# Shaping a minibinder for a GNAT acetyltransferase

The target is a GNAT-family acetyltransferase from Paracoccaceae. The site spans a helical face, a loop bearing acidic residues and several neighboring strands. Every structure and binding effect here is computed rather than measured.

The target sequence: MQTVEMQARTGLPNAMVVTLRDLEAGDVGWLVAQHGELYARAEGFDESFGPLVAGILETYQRERDPACERAWIAVEDGQRLGSIFCVRQDTETAKLRLFLLTPAARGKGLGLRLLQACMGYARETGYRRMVLWTHESHKAACALYARNGWRLVESNPVHSFGVDLVEQTWEVDL

The starting 70-residue binder, our first lead: METLEELYEEAEDAYRRGDPNAREALQRFQRRLFAEYRKTGNKESFYAYMVRLAEIYYASEFFRYRLRLL

Predicted starting complex, target first:
Amino acid sequence: MQTVEMQARTGLPNAMVVTLRDLEAGDVGWLVAQHGELYARAEGFDESFGPLVAGILETYQRERDPACERAWIAVEDGQRLGSIFCVRQDTETAKLRLFLLTPAARGKGLGLRLLQACMGYARETGYRRMVLWTHESHKAACALYARNGWRLVESNPVHSFGVDLVEQTWEVDL
Amino acid sequence: METLEELYEEAEDAYRRGDPNAREALQRFQRRLFAEYRKTGNKESFYAYMVRLAEIYYASEFFRYRLRLL
């Protein structure tokens, strides 16, 4: 009797519980704003990045196949903390996109949790591998990928979003 | 003060004409768009404008390439 209620009360308070939920229509504006603001501040990206993210989200919403594509939004007490997307590249390969953590998400293990949810979904859905694109400057993310079995397969110097970057392709066998 | 729609249209027109100030007009519009978003929290309007901006940038082959890759 009290043990069930005590476990609910002795578990993390709701304020400390992060839940992963599906994408909702109201999330897309937040995602564009967060990506635009975070990358402008951290990387010096120009004003073209926000619209690019919006284009990706518009395509996802219009063309998503719910049988093999999914997005997660991390939420704590109504506050959005992060995202990750699994989209189809081909019948055997899923692409990881729009992996974002806000500063408020730091220190919660949320990066690993989102990555594992995405990879688990891809594996259960039947994909044989995943790919992702990132920038060399995202060292914490790159370290996370490496610890979870991903390998760097290509590096490409580019000029994008008003800055010079080293774009990277990573892969993982599922 | 110009409305968001008026400022957007000015930026789009400048872009279509090849105005040397087109980039500055787009930047001005985006600064206003972000400012209004921060004040009102209107995510729907913000997103709708960002999609329209993507269509302007979509004319660029480089932008289309990035849209598919990322």

Each candidate adds mutations to the current lead and is compared with it. All mutations are in the binder, and residues of the acetyltransferase are marked "target".

## Helix 2 and the acidic loop

Is a candidate with Q27F, F34W and A54D predicted to outperform the current lead? No, it underperforms badly. Originally, Gln27 hydrogen-bonds to target Glu47, Phe34 rests on target Ala33 and Glu37, and Ala54 meets target Pro51. The candidate cannot be placed reliably, so its contacts are unknown. Burying a charge against proline could be costly, but any of the mutations may be responsible.

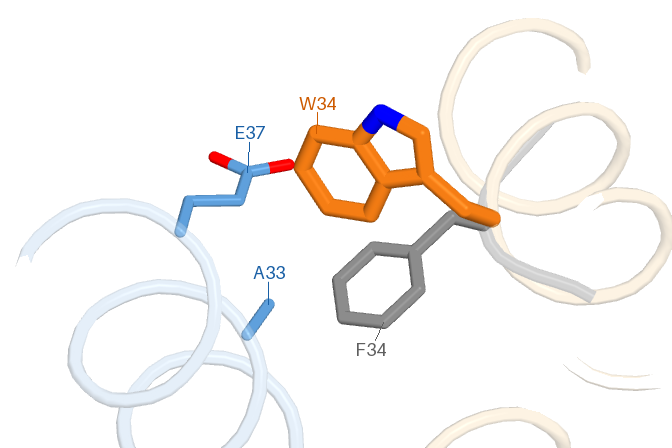
F34W laid onto the earlier pose near target Ala33 and Glu37, with the old side chain gray, the new one orange and target residues blue. Each close-up shows one of several predicted models, with close polar atoms joined by dashes; only those that persist from model to model count as bonds in the text.

Would R23K with Y58A be expected to raise or lower binding? Raise it, most likely. Lys23 keeps arginine's salt bridges to target Asp46 and Glu47 and adds packing against the glutamate, perhaps because the slimmer side chain fits closer. Position 58, on helix 3, has no lasting contact either way, though its share of the gain is unknown. Both mutations carry forward.

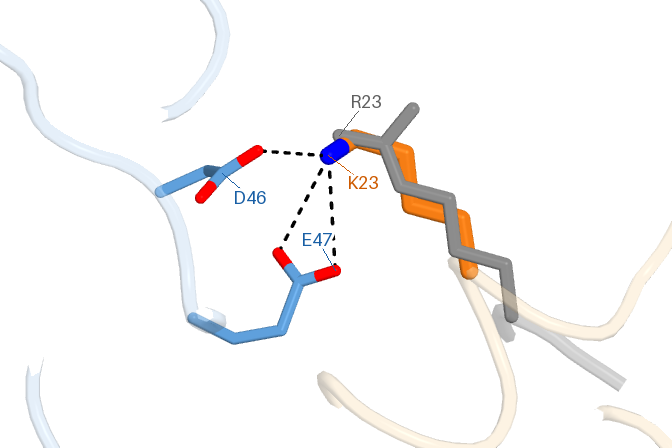
R23K beside target Asp46 and Glu47.

## Helices 3 and 4

Do L26V, K43R and R66E together help or hurt predicted binding? Neither. Val26 settles against target Glu47, which leucine only grazed. Arg43 gains a hydrogen bond to the backbone of target Gly26 and packs on target Gly29 and Trp30, but remains near the like-charged target Arg80. Glu66 turns a salt bridge with target Glu167 into a meeting of negative charges. Gains and losses may cancel, and the lead stays.

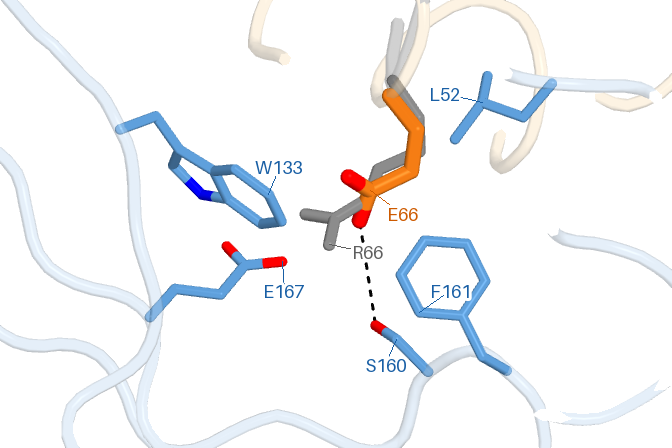
R66E among target Leu52, Trp133, Ser160, Phe161 and Glu167.

Is Y47F with R66E predicted to strengthen or weaken binding? Weaken it. Phe47 keeps tyrosine's packing on the target's helical face but loses its hydrogen bonds to target Glu58 and Gln61. Glu66 again faces target Glu167, while Arg68 loses a backbone hydrogen bond to target Lys95.

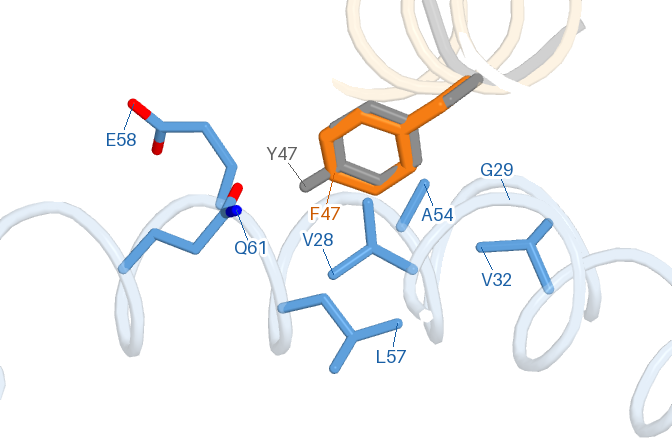
Y47F near target Val28, Val32, Leu57, Glu58 and Gln61.

Does Y47F paired with R68K outperform the current lead? No, they are predicted to perform alike. Lys68 keeps the bond to target Lys95, which uses the binder's backbone. Phe47 sheds the same hydrogen bonds as before, suggesting that they are dispensable and that R66E was the likelier problem.

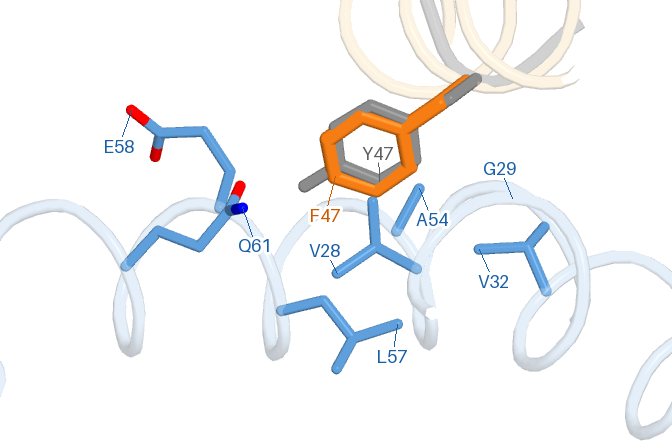
Y47F beside target Ala54, Leu57, Glu58 and Gln61.

Would Y57H with R68Y be expected to raise or lower binding? Lower it, most likely. Tyr57 covers target Ser48 and Pro51, whereas the smaller histidine reaches only the proline. Tyr68 preserves the backbone bond to target Lys95, so the visible loss is at 57, although removing a positive charge at 68 could also matter.

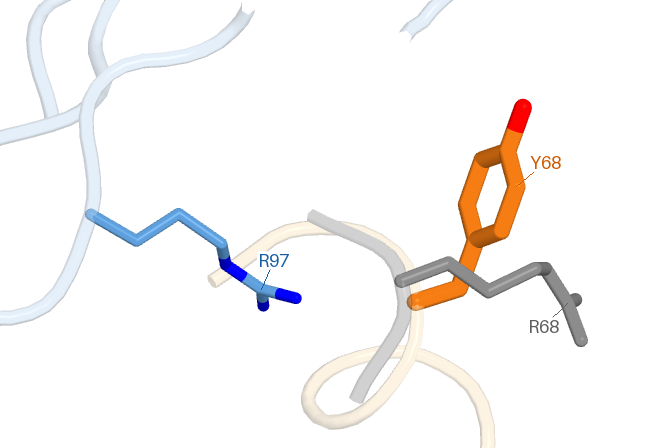
R68Y near target Arg97.

## The helical face and its edges

Does F34A with K43Q help or hurt predicted binding? Neither. Ala34 gives up target Ala33 and Glu37, and Arg38 loses its salt bridge to that glutamate. Gln43 may compensate: it removes the positive charge near target Arg80, packs on target Gly26 and Gly29, and hydrogen-bonds to the latter's backbone.

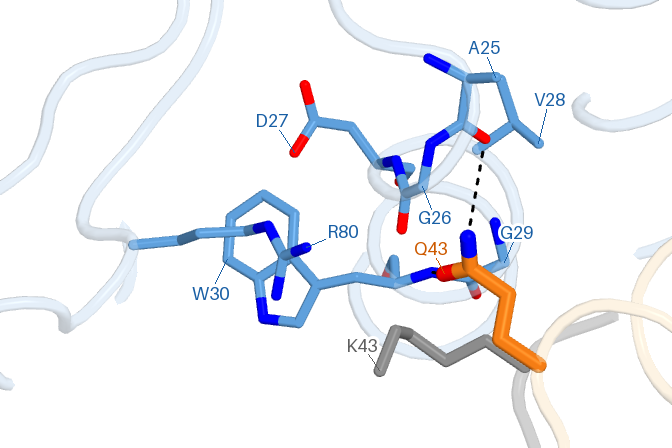
K43Q near target Gly26, Gly29 and Arg80.

Are K43S, Y47F and L69R together predicted to strengthen or weaken binding? Strengthen it. Ser43 replaces the likely repulsion from target Arg80 with backbone hydrogen bonds to target Gly26 and Gly29. Glycines leave the backbone exposed, which should suit a small polar partner. Phe47 retains most of its packing, and Arg69 stays on target Trp133 while trading a backbone bond to target Lys95 for a hydrogen bond to target Thr169. Tyr37 also gains a bond to the backbone of target Trp30. Credit is shared, and all three mutations join the lead.

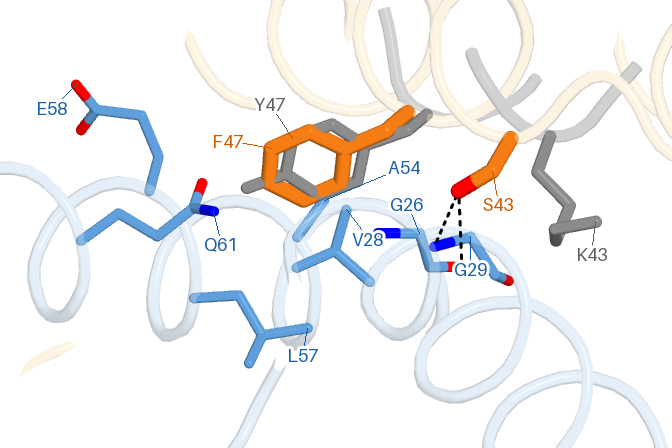
Y47F and K43S near target Gly26, Gly29, Leu57 and Glu58.

Does Q27L with Y57K outperform the current lead? No, it is predicted to underperform. Leu27 still touches target Glu47 but cannot hydrogen-bond to it, and Lys23 loses its salt bridge there. Lys57, like histidine earlier, keeps target Pro51 and lets go of target Ser48.

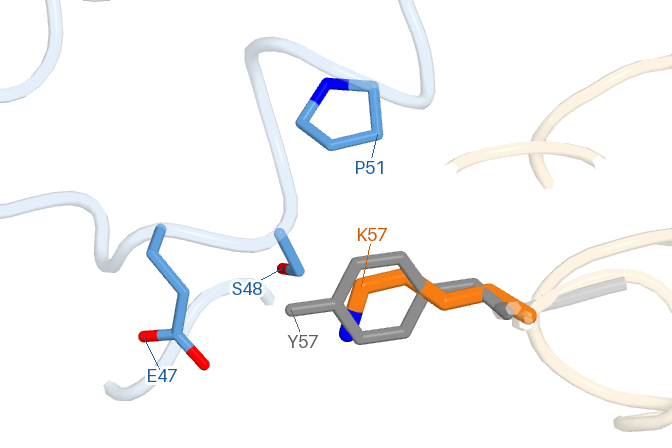
Y57K beside target Glu47, Ser48 and Pro51.

Would Y37W, F46W and F47Y be expected to raise or lower binding? Lower it sharply. Tyr47 recovers its hydrogen bonds, and Trp46 keeps phenylalanine's partners, target Gly29, Val32 and Ala33. However, Trp37 loses target Gly29 and the bond to target Trp30, while Phe34, Arg38 and Ser43 also lose contacts. The bulkier rings may prop this close-fitting region apart.

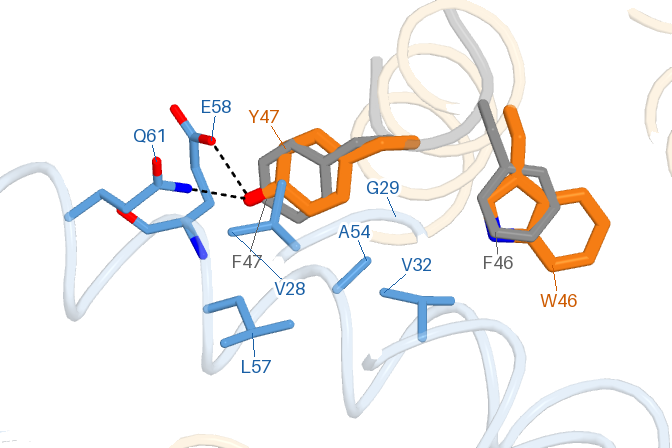
F47Y and F46W near target Val28, Gly29, Val32, Glu58 and Gln61.

Does F47L with L70V help or hurt predicted binding? Neither. Phe47 spans target Val28, Val32, Ala54, Leu57 and Glu58, but leucine reaches only the first, and Tyr37 and Ser43 lose backbone bonds. Val70 keeps leucine's contacts and adds target Ile56, which may offset those losses.

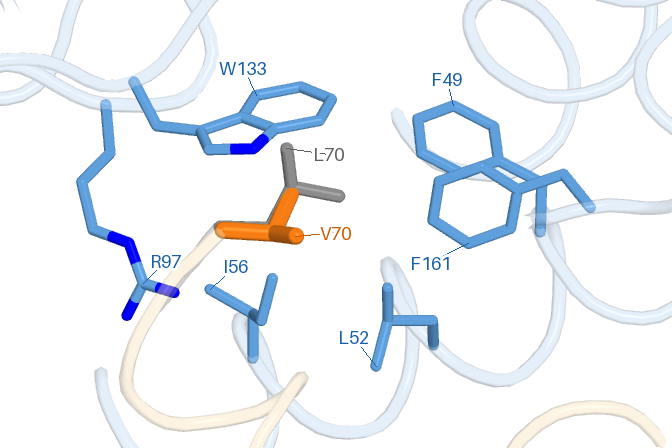
L70V among target Phe49, Leu52, Ile56, Arg97, Trp133 and Phe161.

Are Y37F, F46R and F62L predicted to strengthen or weaken binding? Weaken it greatly. Without its hydroxyl, residue 37 loses the bond to target Trp30 and its packing too. Arg46 bonds to the backbone of target Gly29 but abandons target Val32 and Ala33, a nonpolar patch probably ill suited to a charge. Leu62, like phenylalanine, only brushes target His159.

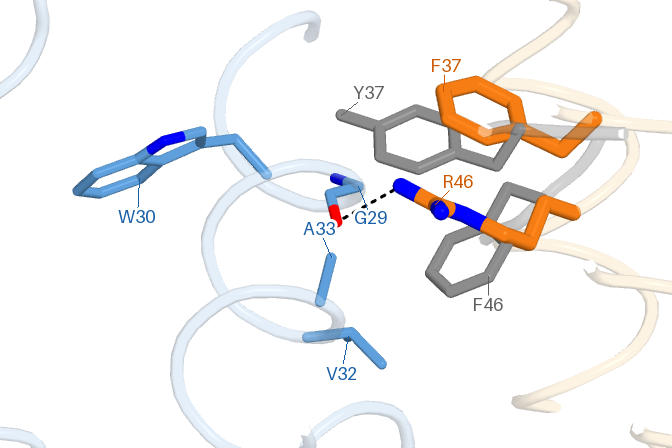
F46R and Y37F near target Gly29, Trp30, Val32 and Ala33.

## The strands and the rim of the site

Does I56A with F62K outperform the current lead? Yes, in the prediction it does. Lys62 turns a glancing contact into a hydrogen bond with the backbone of target His159, and Arg69 gains a salt bridge to target Glu154. A long polar side chain may suit this edge better than a ring. Position 56 makes no persistent contact, so the interface cannot explain any contribution from it. Both mutations are kept.

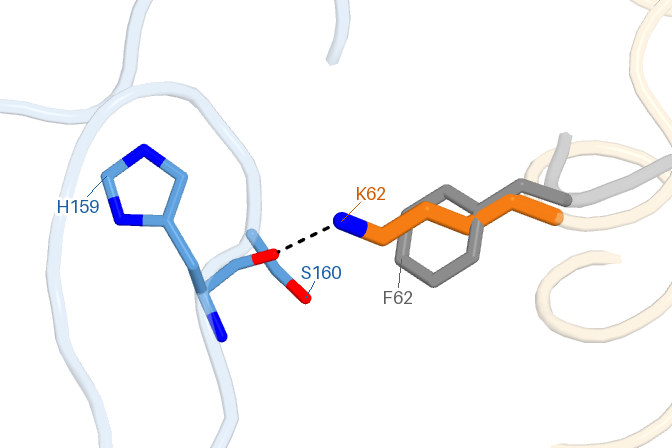
F62K beside target His159 and Ser160.

Would F34Y with Y57M be expected to raise or lower binding? Neither, most likely. Tyr34 keeps target Ala33 and reaches target Glu37, though Gln27 loses its hold on target Glu47. Met57 covers both target Ser48 and Pro51, suggesting that this position needs coverage more than an aromatic ring.

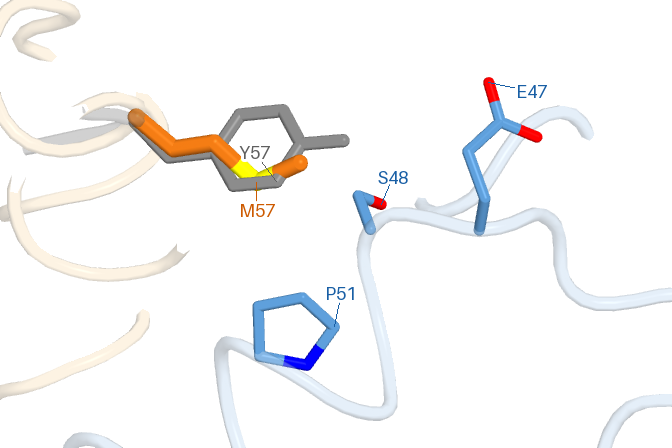
Y57M beside target Glu47, Ser48 and Pro51.

## Helices 2 and 3 across the helical face

Does Q30R with F34L help or hurt predicted binding? It hurts. Arg30 loses glutamine's hydrogen bond to the backbone of target Glu47, Lys23 loses its salt bridges, and Leu34 hardly reaches target Ala33. Since alanine at 34 was tolerated in another pairing, disruption at the acidic loop seems the likelier cause.

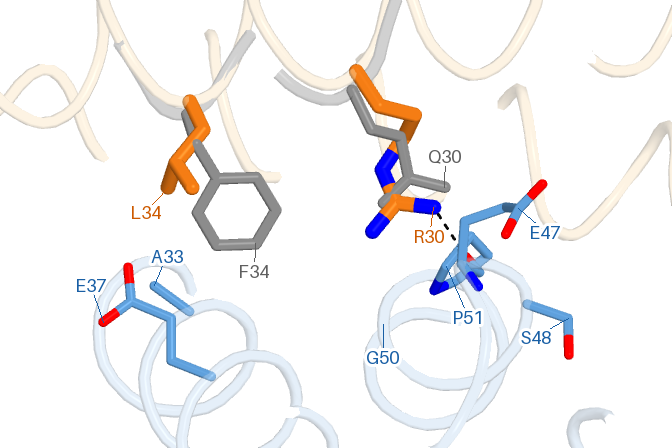
Q30R and F34L near target Ala33, Glu37, Glu47 and Ser48.

Is F34D with F47V predicted to strengthen or weaken binding? Weaken it. Asp34 leaves target Ala33, Val47 retains only target Val28, and Ser43 lets go of target Gly26. Leucine at 47 shrank the contact similarly without a net penalty, so the charge at 34, or the lack of a compensating gain, may matter.

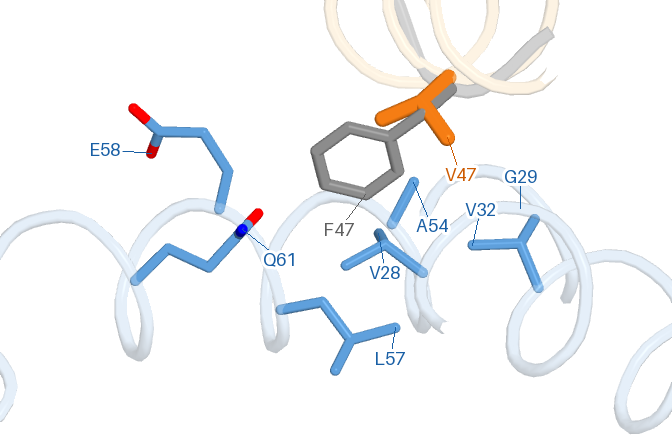
F47V near target Val28, Val32, Ala54, Leu57 and Glu58.

Does Q30E with F47L outperform the current lead? No, it is predicted to underperform. Glu30 cannot donate glutamine's backbone hydrogen bond and brings negative charge to target Glu47. Leu47 reaches only target Val28 and Gly29, and Tyr37 and Ser43 again lose bonds. F47L was tolerated alongside L70V, which casts suspicion on Q30E without isolating it.

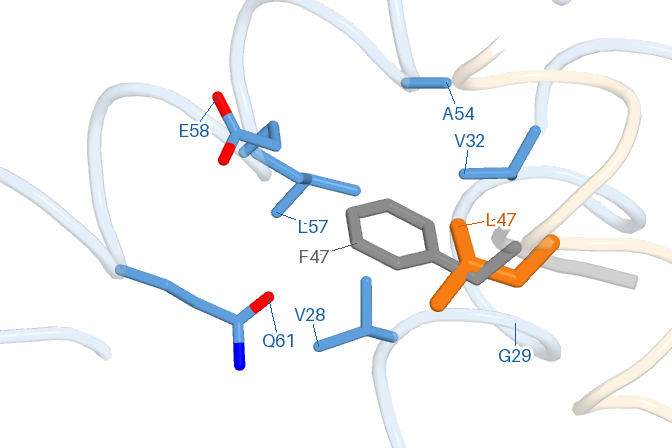
F47L near target Val28, Gly29, Val32 and Leu57.

Would R38E with V51R be expected to raise or lower binding? Lower it substantially. Glu38 loses arginine's faint contact with target Glu37. Arg51 forms a salt bridge to target Glu58 but gives up valine's packing on target Ala54. The binder shifts and Lys23's salt bridges break, perhaps because arginine is too large for this spot.

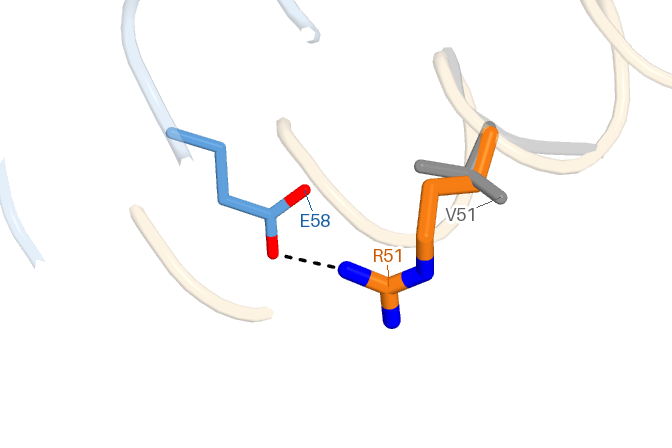
V51R near target Glu58, with the old binder laid onto the new pose.

## What this target wants

The best design carries R23K, K43S, Y47F, I56A, Y58A, F62K and L69R. It is predicted to bind far better than the start, with a confidently modelled interface.

Its sequence: METLEELYEEAEDAYRRGDPNAKEALQRFQRRLFAEYRKTGNSESFFAYMVRLAEAYAASEKFRYRLRRL

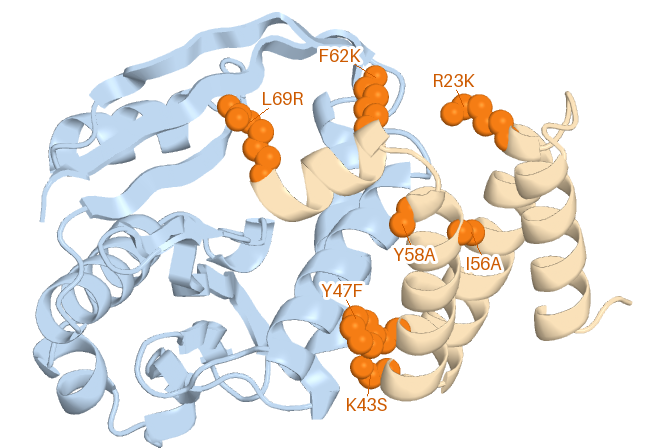
The final complex, with the target pale blue, the binder pale orange and side chains that differ from the start as orange spheres.

The predictions favor a nonpolar center on the target's helices: phenylalanines at binder positions 46 and 47, supported by Met50, compact Val51 and Ala54, and a residue at 57 that covers target Ser48 and Pro51. Beside it, Tyr37 and Ser43 supply hydroxyls to the target's backbone.

At the acidic loop, they favor lysine at 23 and glutamines at 27 and 30. Toward the strands, they favor Lys62, Arg66 and Arg69, while Phe63, Leu67 and Leu70 pack around target Leu52 and the binder's terminal backbone bonds to target Lys95 and Arg97.

Most mutations were tested in groups, so the warnings are inferences. Avoid charges in the nonpolar center, tryptophans at 37 and 46, and acidic side chains facing the target's glutamates. Judge any new salt bridge or hydrogen bond by what it displaces elsewhere.